A glutamate on a strand of bacterial aspartate 1-decarboxylase marked this site, offering its carboxylate beside a loop of mostly small residues. The binder was a 120-residue nanobody, and both chains are numbered sequentially, with no antibody numbering scheme.

Target: MQKQMLGGKIHRVTVTEACIDYPGSITIDKKLMDAADILPHEKVLIANLNNGSRIESYAIPGPAGSGVICLNGGAAKHGKAGDIIIILTFVVLTAAEAKRHKPKVVYVDAENRVVRRGK

Starting nanobody: QVQLVESGGGMVQPGGSLRLSCAASGFTLGKYSMSWVRRAPGKGPEWVSYITKDGGYIIYADSVKGRFTISRDNAKNTLYLQMNSLKPEDTALYYCARYSIIFDEPFYYWGQGTQVTVSS

Backbone model:
């Protein structure tokens, strides 16, 4: 039996831009992706705290250290600059792996810079 | 044809100021978010600043916050970086950059860069 478990979480980041003309995705500062163990093209769930929208997309790395969070293509219809979102990934683990698994939770400051990492 | 041309670099003493310009051609600057990136000798690229299409959201690296100001004049298709209180560690080749996504991969359009040298 396999279980779907929280892999990575970037908690309450500020959307910096919405770009409808880019291919559907979410651009995420590479430092945030690395801190949350999110790979390029990895599937992400995006929960928007301002409008309640929940969408699935995939991660594209943005400039490391920039704090960039950009909703691209169709994702741009689900938020705007200034919105607060949560970015989540999920991993498929065996029950034994799940028992020892710890998600990578990332907390940020007002400029989307890592201030601490949870277990 | 996307082209970015940086200018305004030079040699300056610590505490001095420079204003960098980035002239864009082959695309409408106002449709894109833009960045300044620098490369110090023997180091990889370091992101400096980012500005959204309409200038409504601006972010700086900690190392330059309070000293550098990014701005844009979309009517002139030009991006600017005002650099004040310059330090020797600001010595680098400065590029403006346009971020794009091509075939679902990040892609950056860069200029040739303009050299900034801060020395006593």

Nothing was measured experimentally; the structures and binding effects were all computed predictions.

At the start, that glutamate, target E17, took hydrogen bonds from binder S33 in CDR1 and Y50 in CDR2, with binder T52 and K53 packed against it. CDR2 and the nearby framework covered the target's P63–V68 loop, while framework D62 and K65 formed salt bridges with target R113 and E111. CDR3 lay across target Y22, H41 and Y58–G62.

The S33K/I59L/E105H mutant was set against the starting design, and its predicted binding was far inferior. Binder S33 had hydrogen-bonded to target E17, I59 in CDR2 had rested on target S66 and G67, and E105 in CDR3 had hydrogen-bonded to target H41. The mutant could not be placed reliably, so there were no new contacts to read and no single substitution to blame. The start remained the running best.

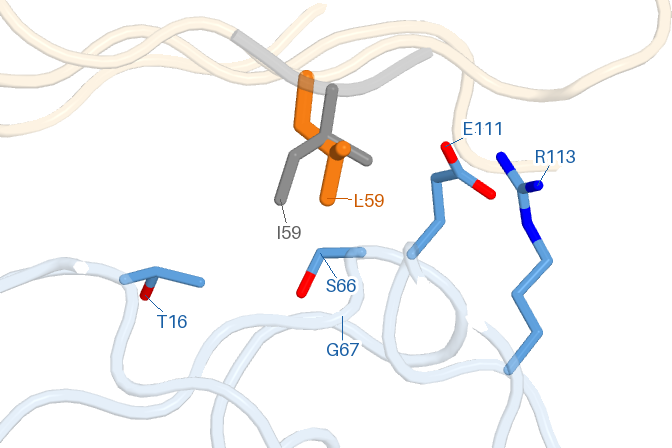
Binder I59L near target S66, G67 and E111, with the old side chain gray, the new one orange and target residues blue. The close-ups each come from a single predicted structure, whose polar contacts are dashed; the text counts only contacts that most of the models share.

With K53R/Y57W, predicted binding went up sharply. In CDR2, R53 kept the lysine's hydrogen bond to the target A18 backbone, added a salt bridge and a backbone hydrogen bond with target E17, and reached target C19. Binder Y57 had lain only on target T16, whereas the tryptophan spread over target T14, T16, G67, E111 and N112 and hydrogen-bonded to the S66 backbone. Better charge pairing and a broader ring were both plausible contributors, and the pair was carried forward.

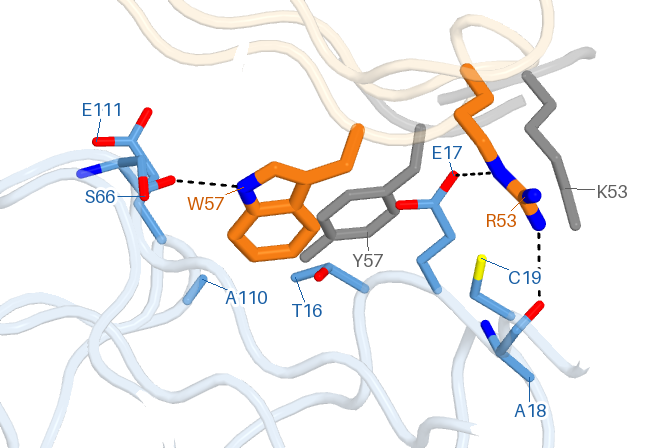
Binder K53R/Y57W with target T16, E17, A18, C19, S66 and E111.

The change to D104G/E105D loosened the binder's predicted hold. In CDR3, G104 kept a backbone hydrogen bond to target H41 but lost the aspartate's hydrogen bond and packing with target Y58. Binder D105 still bonded to target H41. The missing side chain at 104, or glycine's extra flexibility, seemed the likelier cost, though the two substitutions were not separated.

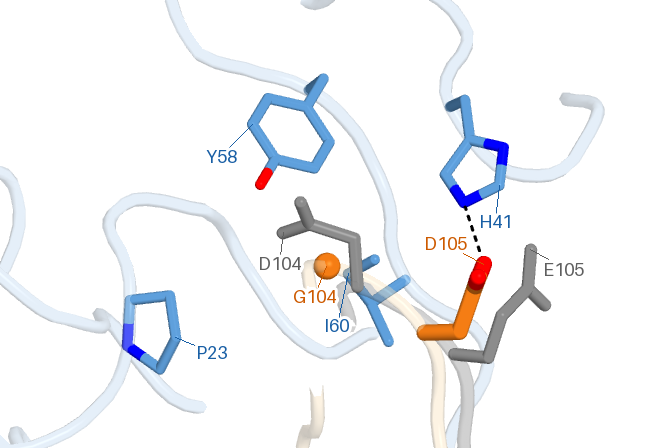
Binder D104G/E105D with target P23, H41, Y58 and I60.

The W57L form was predicted to grip the target far less tightly. Of the tryptophan's contacts, leucine retained only target T16. It is hydrophobic, but it has neither a wide flat face nor a ring NH to offer the target S66 backbone, which probably explained the loss. The running best kept W57.

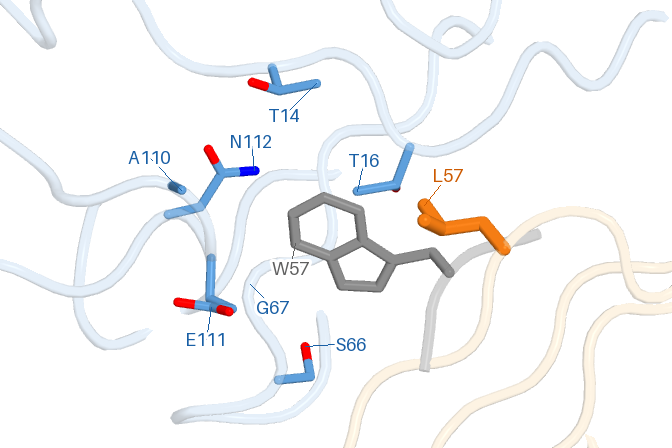
Binder W57L among target T14, T16, S66, G67, E111 and N112.

Set against the running best, G30S/T52S/W57F was inferior in modelled binding. Binder position 30 in CDR1 made no lasting contact either way. Binder T52 had packed against target E17, while the smaller serine only grazed T16 and E17. Binder F57 held target T16 and G67 but lost T14, E111, N112 and the bond to S66. The thinner packing in CDR2 was the probable cause, with neither substitution isolated.

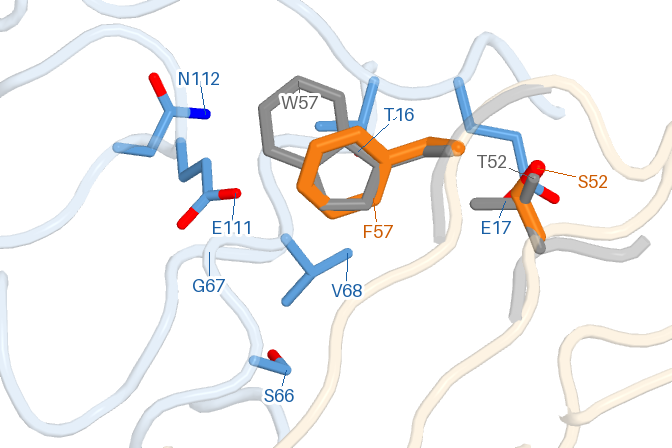
Binder T52S/W57F with target T16, E17, S66, G67 and N112.

With S33L, predicted binding went up. The serine's hydrogen bond to target E17 disappeared, and the leucine settled against target V68, which binder Y50 stopped touching. A small polar residue can bond to water about as readily as to its partner, so covering a valine with a nonpolar side chain may have been the better trade. L33 joined R53 and W57 in the running best.

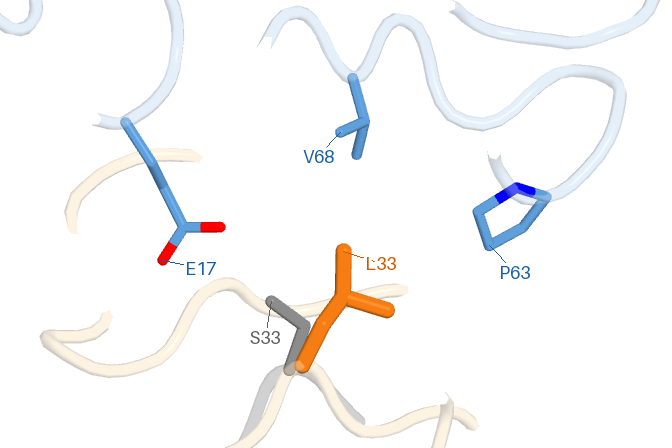
Binder S33L beside target E17, P63 and V68.

The effect of D104W/Y108V on the computed hold was to loosen it. Binder D104 had engaged target H41 and Y58, and Y108, also in CDR3, had leaned on target P63. Neither replacement found a steady partner, and binder E105 lost its bond to target H41. Binder I102 picked up target Y22 and P23, apparently too little to compensate.

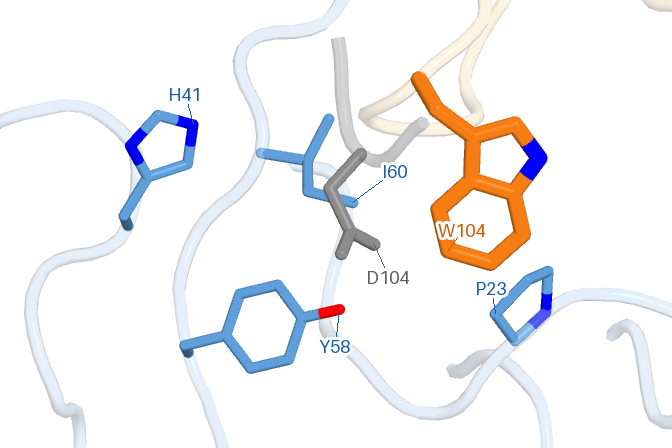
Binder D104W near target P23, H41, Y58 and I60.

The D104I form gripped less tightly in the prediction. Isoleucine lay against target H41, but the hydrogen bonds from this position to target H41 and Y58 were gone, as was the one from neighbouring binder E105. This single substitution suggested that the patch preferred a small polar residue to nonpolar bulk, consistent with the glycine and tryptophan mutants. D104 stayed.

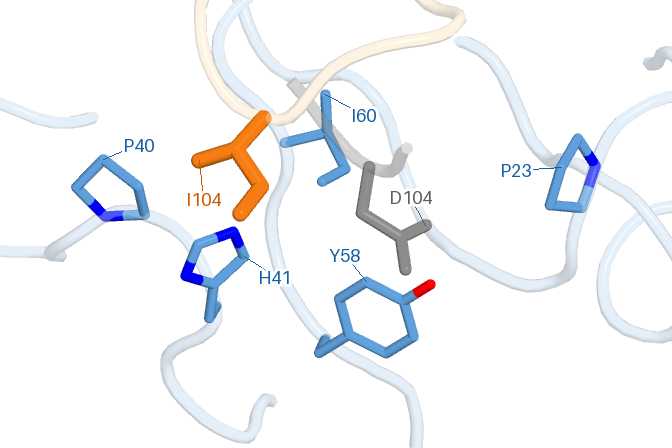
Binder D104I with target P40, H41, Y58 and I60.

The W57R mutant was compared with the running best, and its predicted binding was far inferior. Arginine kept target T16 and found a hydrogen bond to the target A110 backbone, but gave up the rest of the tryptophan's footprint. It formed no salt bridge with nearby target E111. A flexible charged chain seemed a poor replacement for a rigid ring spanning several target segments.

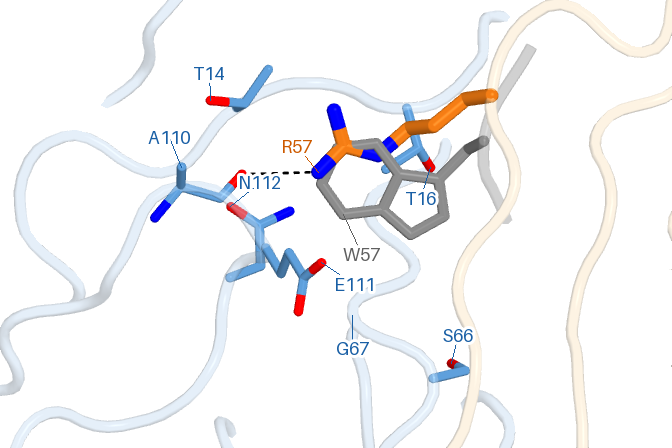
Binder W57R among target T16, S66, A110, E111 and N112.

With L33W/T52S/W57F, expected binding went down steeply. The substitutions replaced the binder residues resting on target V68, on E17 and on the surface around T16, and no dependable arrangement of the complex emerged. T52S and W57F had already appeared in a losing mutant. Tryptophan at 33 might have added crowding, but there were no contacts to confirm it.

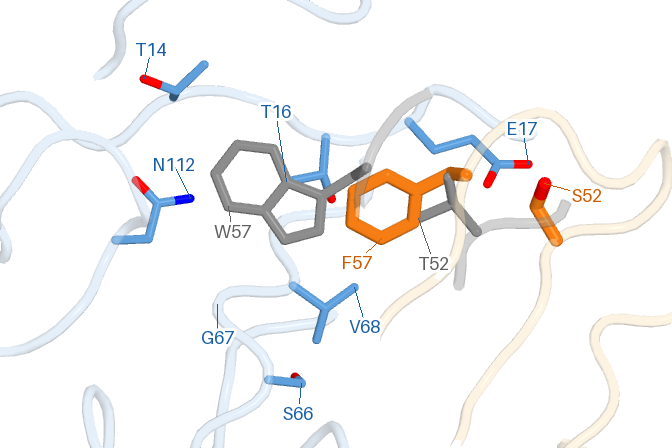
Binder T52S/W57F with target T14, T16, E17, S66 and V68.

Changing the binder by W57H left its predicted hold much looser. Histidine preserved both the contact with target T16 and the hydrogen bond to the target S66 backbone, yet lost target T14, G67, E111 and N112. The hydrogen bond alone was therefore unlikely to explain the value of tryptophan. Taken with leucine, phenylalanine and arginine, this pointed to the reach of the whole indole.

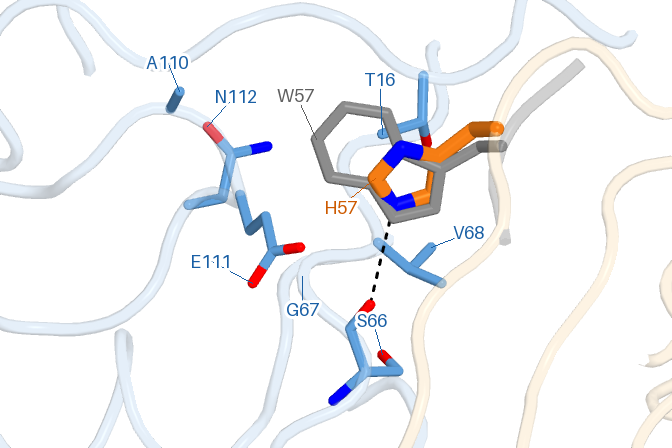
Binder W57H with target T16, S66, G67, E111 and N112.

The Y50L/I59F form was predicted to grip about as tightly as the running best. Binder position 50 kept target P63 and exchanged S66 for V68, while binder position 59 moved from target E111 to G65 and S66. The loop stayed covered, so the gains and losses may have cancelled. Neither substitution was carried forward.

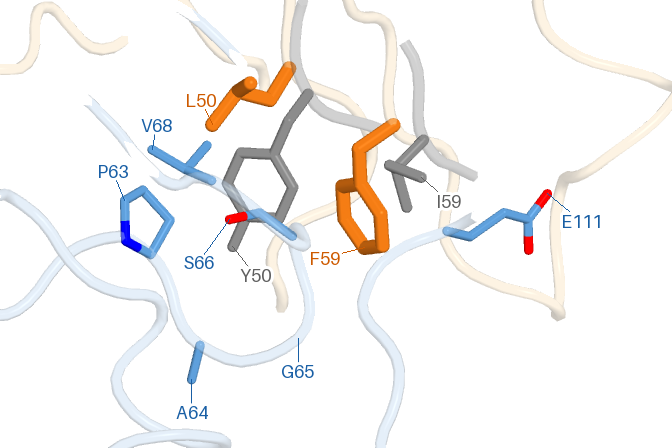
Binder Y50L/I59F along target P63, G65, S66, V68 and E111.

Against the running best, L33Y/I101L/E105L was superior in predicted binding. Binder Y33 kept the leucine's contact with target V68, added packing on target P63 and E17, and hydrogen-bonded to E17 as the original serine had. In CDR3, L101 traded target Y22 and I60 for P61, and L105 lost the bond to target H41 without gaining anything. Binder Y50 spread onto target A64 and G65, although binder D54 came close to the like charge of target E17. Tyrosine looked the likeliest contributor, but this mutant alone could not assign credit. All three substitutions were carried forward.

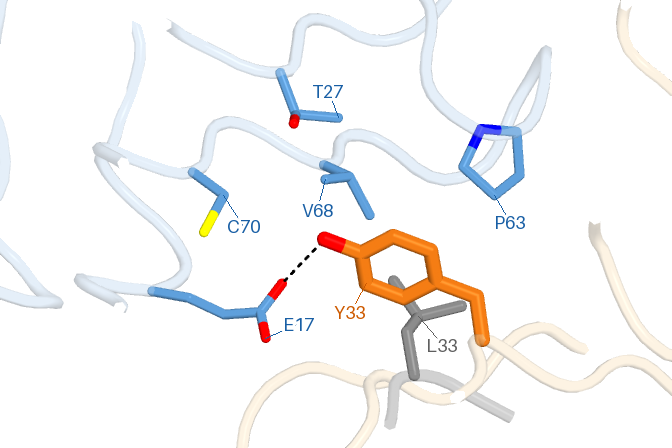
Binder L33Y among target E17, T27, P63, V68 and C70.

With Y33R/I59Q/Y99F, computed binding fell a long way. Binder R33 made a salt bridge with target E17 but left P63 and V68 for target Y22, C70 and N72. In CDR3, F99 lacked the hydroxyl that had presumably made the bond to the target P61 backbone, and it moved from target G62 and P63 to Y22. Binder Q59 left target E111 for S66 and a hydrogen bond to R113. The whole nanobody shifted, and the new polar contacts apparently did not repay the disturbed fit along target P61–G65.

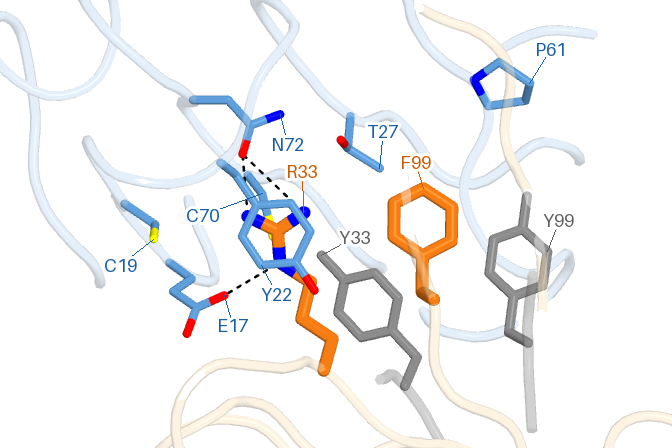
Binder Y33R/Y99F with target E17, Y22, P61, C70 and N72.

The effect of Y50L/T52Y/W57L was a far looser predicted hold. Binder Y50 had covered target P63–S66 and bonded to the A64 backbone, binder T52 had sat against target E17, and binder W57 had spanned target T14, T16, E111 and N112. The mutant had no trustworthy placement. W57L had been very costly alone and may have sufficed here, so the other two could not be judged.

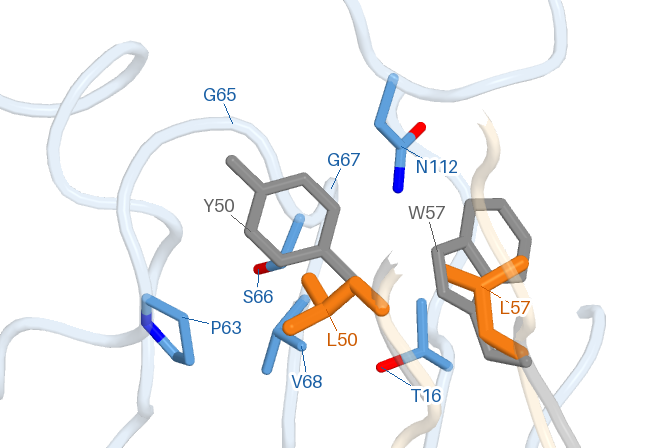
Binder Y50L/W57L, laid onto the earlier design's pose, with target T16, P63, G65, S66 and N112.

The Y33L form was predicted to grip far less tightly. Leucine retained only target V68, losing target P63 and both the packing and the hydrogen bond at E17. Binder Y50 also drew back from target A64 and G65. Because L101 and L105 remained, this reversion isolated the tyrosine and suggested that it had driven the earlier gain, while the two CDR3 leucines together may even have been a cost.

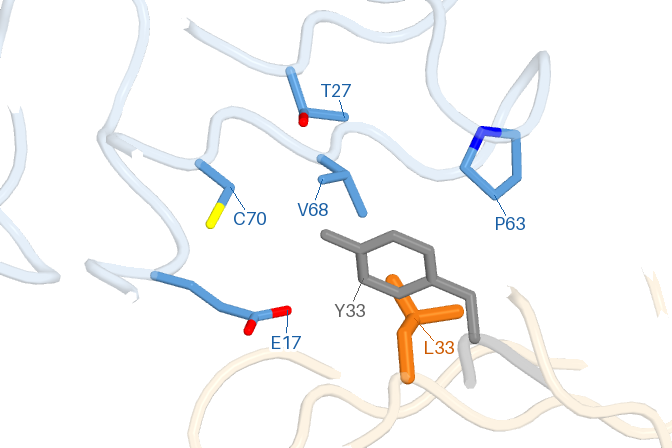
Binder Y33L beside target E17, P63 and V68.

The best design overall carried S33Y/K53R/Y57W/I101L/E105L relative to the start. It was predicted to bind far better, with a confidently modelled interface.

Final nanobody: QVQLVESGGGMVQPGGSLRLSCAASGFTLGKYYMSWVRRAPGKGPEWVSYITRDGGWIIYADSVKGRFTISRDNAKNTLYLQMNSLKPEDTALYYCARYSLIFDLPFYYWGQGTQVTVSS

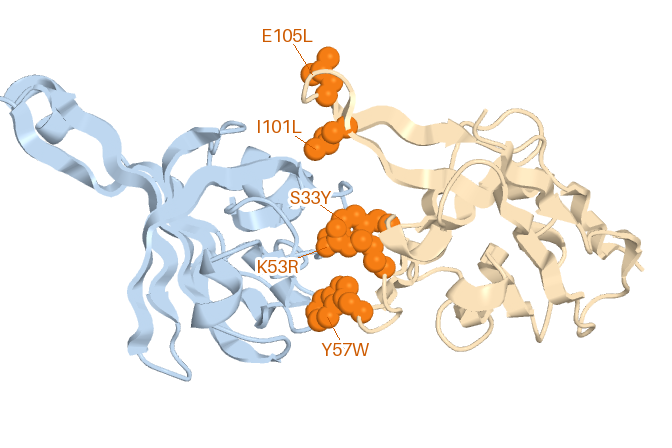
The whole final complex, with the target pale blue, the binder pale orange and side chains that differ from the start as orange spheres.

The predictions favored a binder built around two aromatic residues. Binder position 57 needed tryptophan, broad enough to span target T14, T16, E111 and N112 while bonding to the S66 backbone. Binder position 33 did best with tyrosine, whose ring covered target P63 and V68 while its hydroxyl could reach E17. Binder R53 paired with the same glutamate and T52 packed against it, though neither was tested alone. Binder Y50 and Y99 lined target P61–S66 and bonded to its backbone, and framework D62 and K65 matched target R113 and E111. Aspartate was preferred at binder 104, beside target H41, while binder 50 and 59 tolerated a paired hydrophobic exchange when 33 was leucine.

The predictions argued against smaller or more flexible residues at binder 57 and against nonpolar bulk at 104. Lysine, arginine and tryptophan at binder 33 appeared only in much poorer multiple mutants, so they deserved caution, and a positive charge near target E17 was no assurance of tighter predicted binding.